Redesigning a helical minibinder against a felid S100 protein

The surface covered by this binder was a largely hydrophobic patch on the helices of an S100 protein from the cat family, edged by charged side chains and a short polar loop. The binder was a 90-residue miniprotein with four helices. All structures and binding outcomes here were computed, and none was measured.

Target sequence: MSSPTETERCIESLIAVFQRYAGKDGNSCKLSKTEFLTFMNTELAAFTKNQKDPGVLDRMMKKLDTNSDGQLDFQEFLNLIGGLAIACHDSFLRSTHFQK

Starting binder: SPEQEEIINRVLESAEEVANELAGRLPSEEELAQFKITATGHAVFLLIFGSKRQIRRQARILRRAIKKAKSEELRELAEGFLKEYEEALQ

The predicted pose of the binder on its target:
Amino acid sequence: MSSPTETERCIESLIAVFQRYAGKDGNSCKLSKTEFLTFMNTELAAFTKNQKDPGVLDRMMKKLDTNSDGQLDFQEFLNLIGGLAIACHDSFLRSTHFQK
Amino acid sequence: SPEQEEIINRVLESAEEVANELAGRLPSEEELAQFKITATGHAVFLLIFGSKRQIRRQARILRRAIKKAKSEELRELAEGFLKEYEEALQ
């Protein structure tokens, strides 16, 4: 097999990060509330430590949990990642001002 | 961290610019679709990482945009995002 491309590595890394925090039994493909909080405070710690309201992540969990089962599946996790990426990319485009 | 704090501030600034650009005029269907996508990203980012002060500022910007909006679709979208920011301030 050839080495994975950069895009393939990014996809593999997202899966690996999700699986690191999701439940360990063979049937669990979801993040509990506790696992989501651990993920946010570990992988995004530099951003989350400026947030002093302990209820913010609970409310975000509720917003992302579209099927209301109290857990996040991989699709809901990607909605979070996608939202963060969109916001950062938009701010990048505006800060560079590449309009002629 | 100072680098992350700067990123948060730039996201807030871009969110303010997006809202202001569409306020007071009639956006195209494409501009409305793009606003929905972009503003969703801003809300996810700011609701998680923004301080209450920053969220309050964004809420004020959205209130002004809603007041000026000439498009019913834009007003409805902005009101939805505003509700999310206001809920975070409770």

At the start, the binder's second helix laid Val44, Phe45, Leu47, Ile48 and Phe49 over a patch that included the target's Met40, Phe47, Met60, Leu84 and Ala87. Its first helix ran from the target's Phe47 to Asp90 and Arg94, while its fourth reached the target's Lys63 through Glu84. Each round put mutations into the baseline, the best binder so far, and was judged against it.

1. Q4S, S14A, Q34E and H42N together were predicted to weaken binding greatly. The binder's Gln4 had rested on the target's Ala46 and Phe47, and its Ser14 and His42 had hydrogen-bonded to the target's Asp90; position 34 had no lasting contact. Alanine lacks serine's hydroxyl and asparagine is shorter than histidine, so Asp90 may have been left poorly partnered. The variant could not be placed reliably on the target, and the starting design remained the baseline.

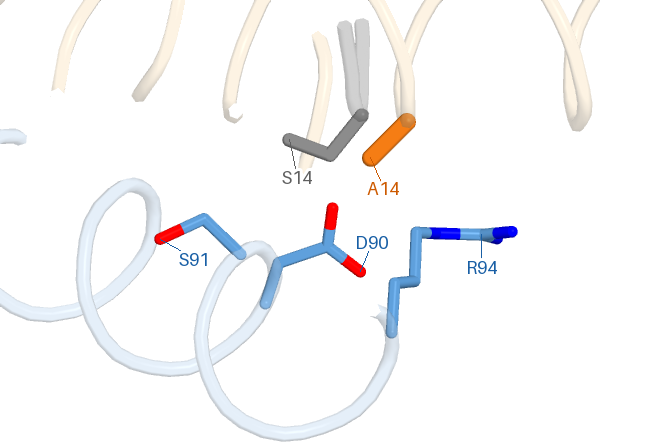
S14A overlaid on the earlier design's pose beside target Asp90, Ser91 and Arg94, with the old side chain gray, the new one orange and target residues blue. Only one of the repeated predictions is pictured each time, with dashes for its possible hydrogen bonds; a bond that most other predictions lack is treated as absent in the text.

2. With Q4L and I48L, the binder was less likely to bind, by the model. Its Ile48 had lain against the target's Met40 and Met60, with a backbone hydrogen bond to Gln51. Leucine keeps that side chain's size and hydrophobicity, and at position 4 it would seem a reasonable neighbor for the target's Phe47. No dependable pose emerged, the old contacts did not explain the decline, and the pair was dropped.

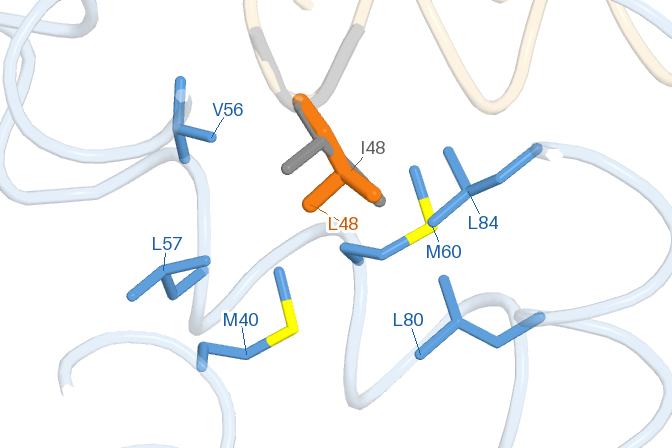
I48L among target Met40, Val56, Leu57, Met60, Leu80 and Leu84.

3. E21Y and I48Q brought a large predicted weakening and were discarded. Tyrosine could not keep the salt bridge from the binder's Glu21 to the target's Arg94. Glutamine put a polar amide where Ile48 had met the target's methionines, and such a group is costly to bury without hydrogen-bond partners. Either could have been responsible, and the variant's position on the target was uncertain.

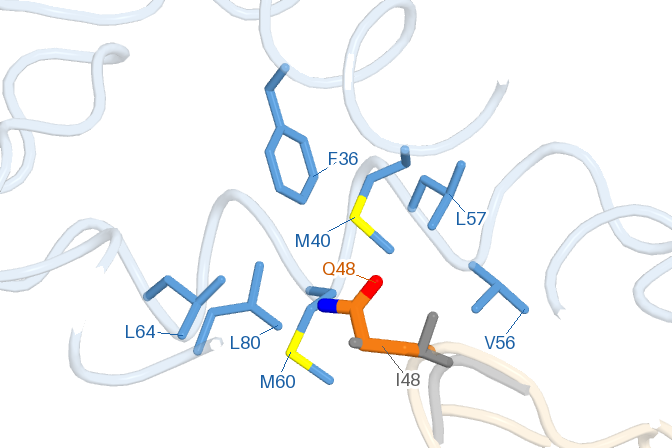
I48Q superimposed on the earlier pose, near target Phe36, Met40, Leu57, Met60 and Leu80.

4. I8S with G41S made binding much less likely, by the model, and the baseline stood. The binder's Ile8 had leaned on the target's Phe47, which a small polar serine would cover poorly. Its Gly41 only grazed the target's Gly83, Ile86 and Ala87, but glycine often lets helices approach closely, and even serine might have crowded that gap. With no trustworthy pose, both explanations remained inferences.

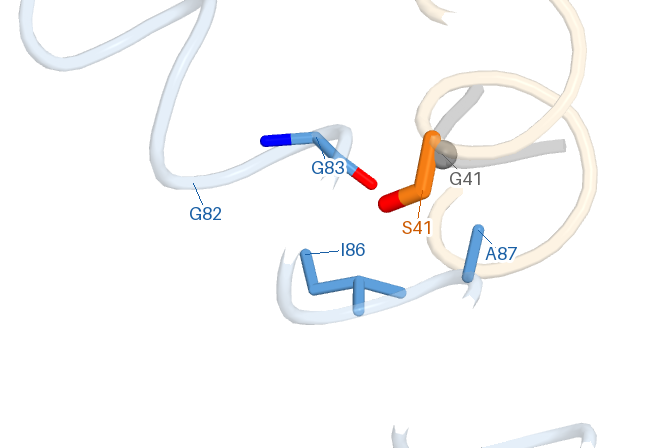
G41S placed on the earlier pose, facing target Gly82, Gly83, Ile86 and Ala87.

5. I8L and E84D were predicted to weaken binding sharply and were rejected. Both were chemically conservative: leucine changed the branching of the side chain against the target's Phe47, and aspartate shortened the acid that had paired with the target's Lys63. Shape or reach may have mattered, but no convincing complex formed, and the old contacts hardly accounted for so large an effect.

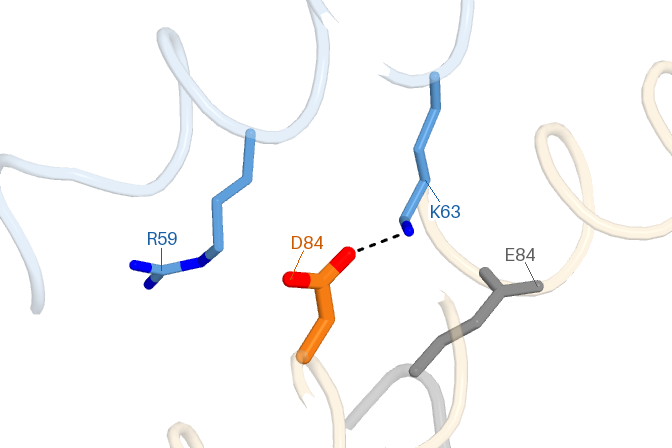
E84D near target Arg59 and Lys63.

6. The combination of F45M and E84Q was far less likely to bind, by the model, and was set aside. The binder's Phe45 had sat centrally, against the target's Phe47, Leu84, Ala87 and Cys88, and flexible methionine would probably fill that space less well than a rigid ring. Glutamine also removed the charge facing the target's Lys63. The variant found no settled pose, and the two effects could not be separated.

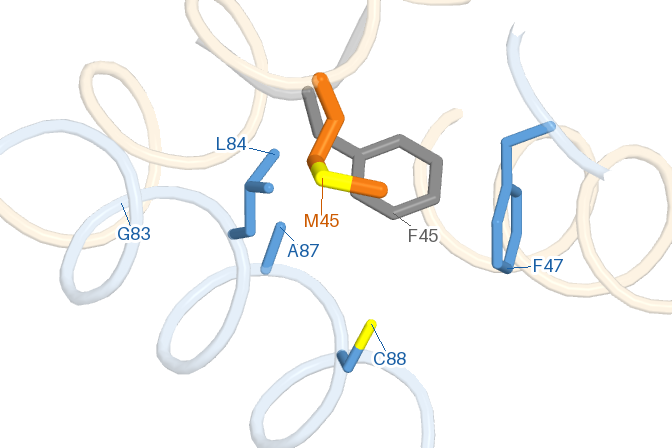
F45M mapped onto the earlier pose among target Phe47, Gly83, Leu84, Ala87 and Cys88.

7. Q4K and E17S were predicted to weaken binding substantially, leaving the baseline unchanged. Lysine brought a charge to the target's nonpolar Ala46 and Phe47, while serine gave up the salt bridge from the binder's Glu17 to the target's Arg94. Both made the first helix a plausibly poorer match, although the modelled complex was too uncertain to confirm it.

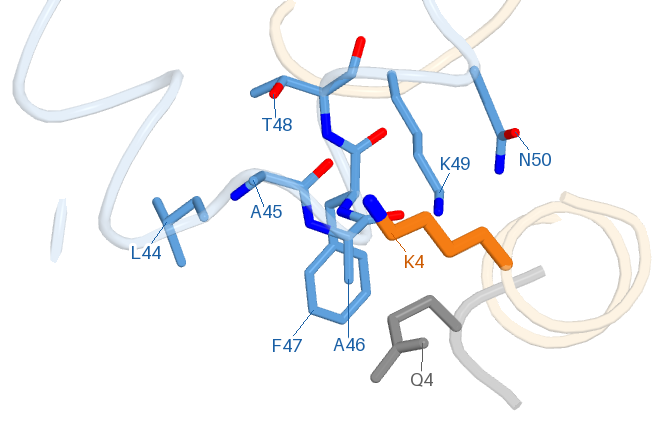
Q4K overlaid on the earlier pose beside target Ala46, Phe47, Lys49 and Asn50.

8. Q4E, E17N, E21A and E84Q together made the binder much less likely to bind, by the model, and none was kept. They neutralized the glutamates that had paired with the target's Arg94 and Lys63, and introduced an acid beside its Phe47. No reliable pose was found. Presumably charge had been taken from places where it had a partner and added where it had none.

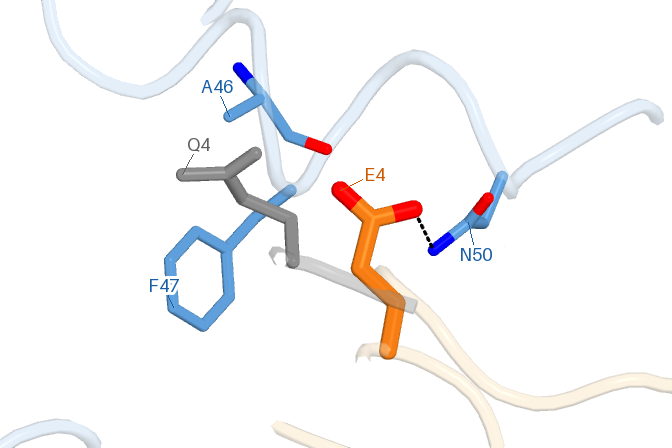
Q4E next to target Ala46, Phe47 and Asn50.

9. For E21R and H42Y, the prediction was much weaker binding, so the baseline stayed. Arginine turned an attraction to the target's Arg94 into a likely repulsion. The binder's His42 had fitted against the target's Ala87 while hydrogen-bonding to Asp90; tyrosine can donate a hydrogen bond too, but its hydroxyl lies farther out and may have overshot. The variant could not be positioned with any certainty.

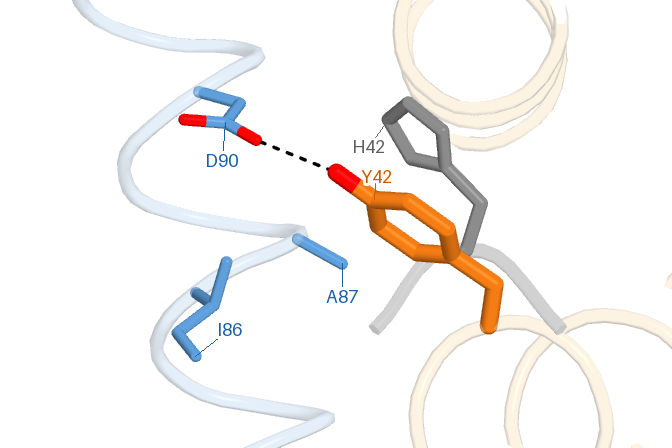
H42Y alongside target Ile86, Ala87 and Asp90.

10. S14A and F49G were predicted to weaken binding severely and were not retained. The binder's Phe49 had been surrounded by the target's Met40, Leu44, Phe47, Thr48 and Leu84. Glycine would leave that space empty and could loosen the end of the helix. No credible pose resulted, but the hydroxyl facing the target's Asp90 had gone too, so the missing ring could not take all the blame.

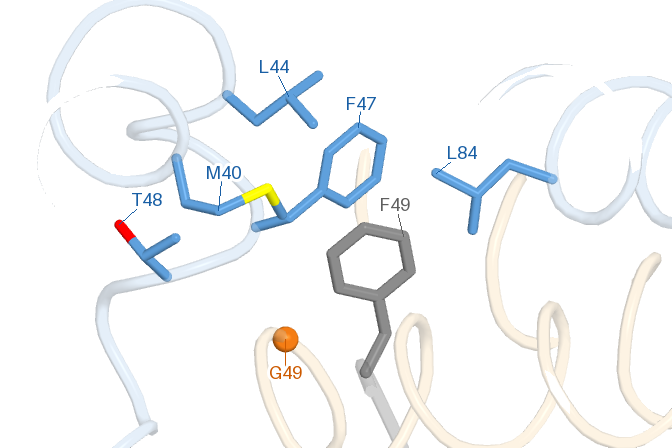
F49G within target Met40, Leu44, Phe47, Thr48 and Leu84.

11. I7M, T38K, V44I and I48L were predicted to strengthen binding, and this variant became the baseline. The binder's Lys38 formed a salt bridge with the target's Asp90, which threonine had merely touched, though it also came near the like-charged Arg94. Ile44 kept valine's contact with the target's Leu84 and traded Gly83 for Met60. Met7 stayed on the target's Phe47, and Leu48 stayed on Met40 and Met60, without the backbone bond to Gln51. Elsewhere, the binder's Ser14, Leu47 and Phe49 drew away from the target's Arg94, Met60 and Leu44, respectively. The new charge pair and fuller packing may have outweighed those losses, but no mutation was tested alone.

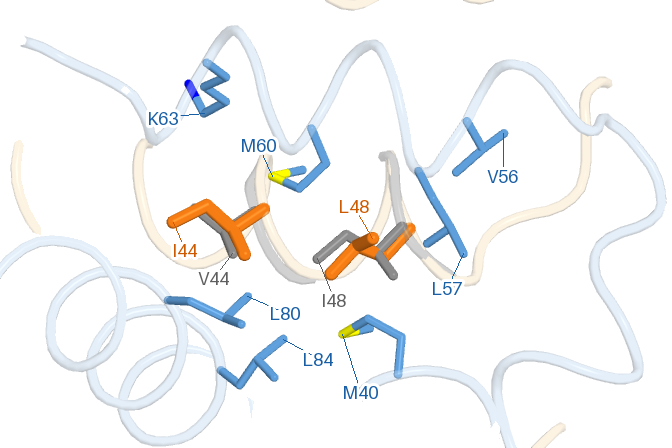
I48L and V44I against target Met40, Met60, Lys63, Leu80 and Leu84.

12. Adding Q4L and V11I made binding more likely, by the model, and both were carried forward. The binder's Leu4 touched the target's Phe47 but no longer Ala46, and Ile11 covered Ala87 as valine had, with a little more bulk. The first helix appeared to shift: Met7 gained a backbone hydrogen bond with the target's Ser91, and Arg10 settled against Ser91 and Arg94. Meanwhile the binder's Ile8, Ser14 and Glu17 lost their packing against the target's Phe47, Ser91 and Arg94, respectively. Both mutations of round 2 now sat in an improved design, suggesting that their effect depended on the surrounding sequence.

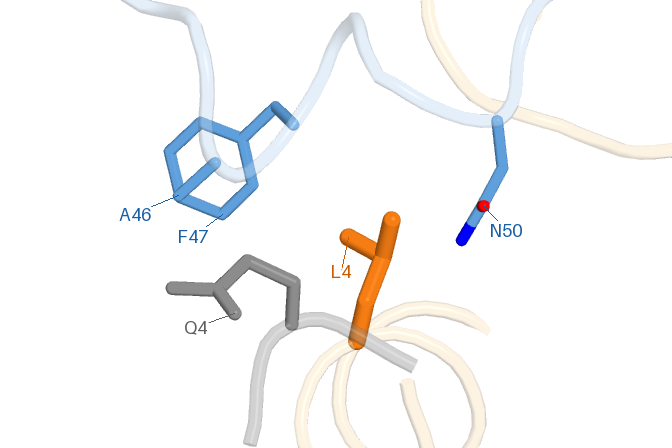
Q4L beside target Ala46, Phe47 and Asn50.

13. T40D with Q58A was predicted to strengthen binding further, giving a new baseline. The binder's Thr40 had made no consistent contact, whereas Asp40 formed a salt bridge with the target's Lys63, the lysine also served by Glu84. Position 58, on the third helix, stayed clear of the target before and after. The added charge pair was the more obvious explanation, although alanine favors helices and could have helped through the fold.

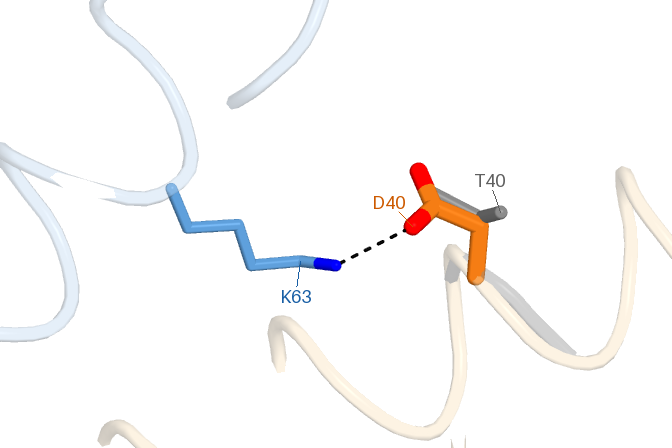
T40D facing target Lys63.

14. E72P and E76K left predicted binding essentially unchanged and were not adopted. Both positions lay on the binder's fourth helix, and neither engaged the target before or after mutation. That probably explained why even a proline and a charge reversal made so little difference.

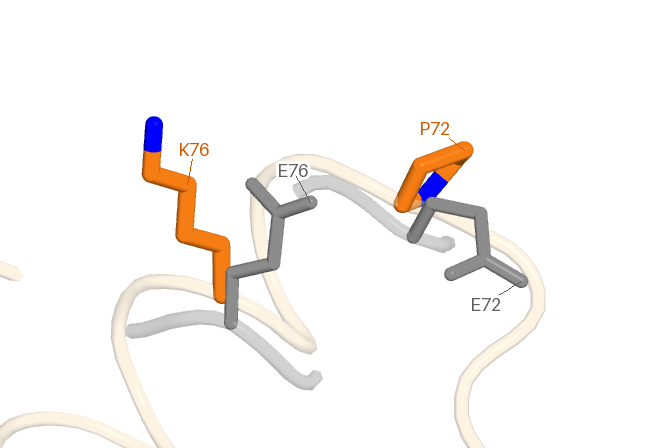
E72P and E76K, with no target residue near enough to draw.

15. With I44F, F45W, L48E and A88F, the binder was far less likely to bind, by the model, and the baseline held. Its Ile44 had nestled among the target's Met60, Lys63, Leu80 and Leu84, and its Phe45 against Leu84, Ala87 and Cys88, so larger rings may have overfilled both sites. Glutamate put a charge where Leu48 had met the target's Met40 and Met60. Phenylalanine also added bulk where Ala88 had just brushed the target's Asp53 and Arg59. No dependable pose remained to distinguish these possibilities.

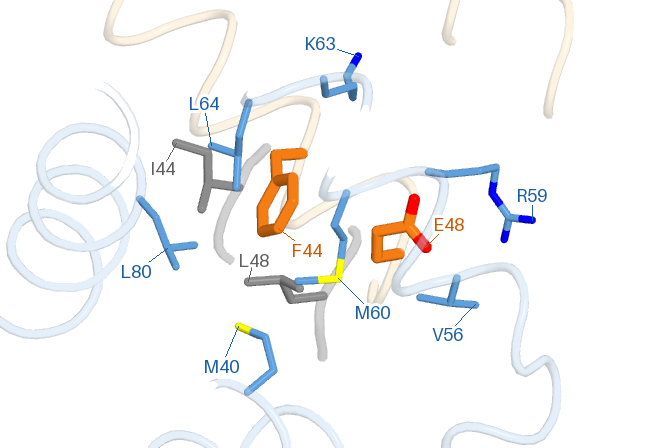
I44F and L48E among target Met40, Val56, Met60, Lys63 and Leu80.

16. V18K and E72P left the binder about as likely to bind as before, by the model, and were not taken up. Although position 18 lay on the first helix next to the binder's Glu17, neither valine nor lysine made a persistent contact with the target. Pro72 again made none, consistent with both sites lying outside the interface.

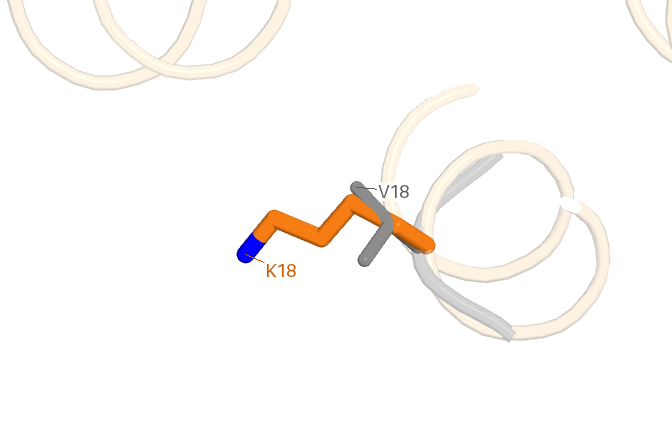
V18K, with no target residue within drawing distance.

17. R10M and F49L were predicted to weaken binding greatly and were discarded. The binder's Met10 still touched the target's Ser91 and Arg94 but missed Ser95, which arginine had reached. Leu49 kept only the target's Phe47, losing the contacts that phenylalanine had made with Met40 and Leu84. The binder's Leu4 also left the target's Phe47, and its Ser14 no longer packed against Asp90. As with glycine in round 10, a smaller residue at 49 probably underfilled the site, though it was never changed alone.

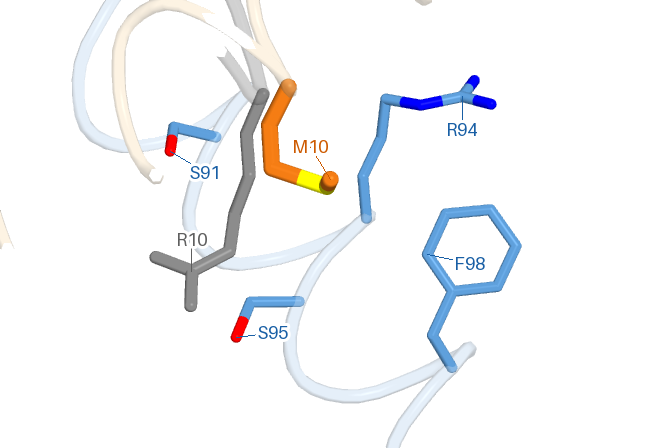
R10M beside target Ser91, Arg94, Ser95 and Phe98.

The best design was the one from round 13, carrying Q4L, I7M, V11I, T38K, T40D, V44I, I48L and Q58A. It was predicted to bind much more strongly than the starting design, and its interface was modelled with confidence. In that complex, the binder's Leu48 again had its backbone bond to the target's Gln51, and its Glu13 paired with Arg94.

Final binder: SPELEEMINRILESAEEVANELAGRLPSEEELAQFKIKADGHAIFLLLFGSKRQIRRAARILRRAIKKAKSEELRELAEGFLKEYEEALQ

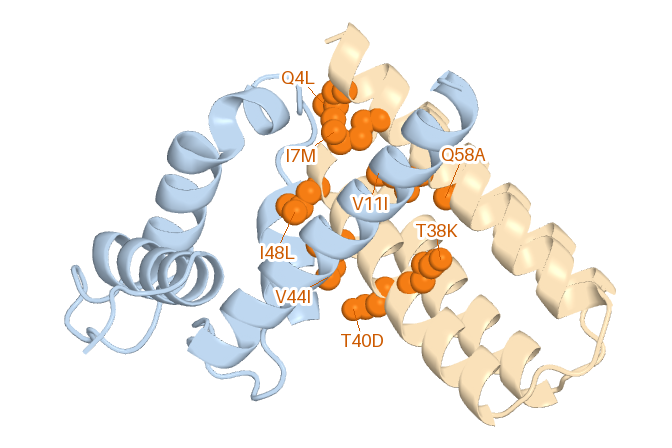
The final complex, with the target pale blue, the binder pale orange and side chains that differ from the start as orange spheres.

For this target, the predictions favored a closely fitted hydrophobic center on the binder's second helix. That meant phenylalanine at 45 and 49, around the target's Leu84, and medium aliphatic side chains at 44 and 48, against its Met60. A small Gly41 and backbone bonds to the target's Gln51 completed the fit. On the first helix, the preferred design placed Leu4 on the target's Phe47, Ile11 on Ala87, and Met7 and Arg10 along Ser91.

At the rim, the predictions favored complementary partners: the binder's Ser14, His42 and Lys38 for the target's Asp90, Glu13 and Glu17 for Arg94, and Asp40 and Glu84 for Lys63. They disfavored variants that put polar groups at 48, shrank Phe49, replaced Phe45, or stripped the rim of its acids and hydrogen-bond donors. Since mutations always came in groups, these preferences were better supported as a pattern than position by position.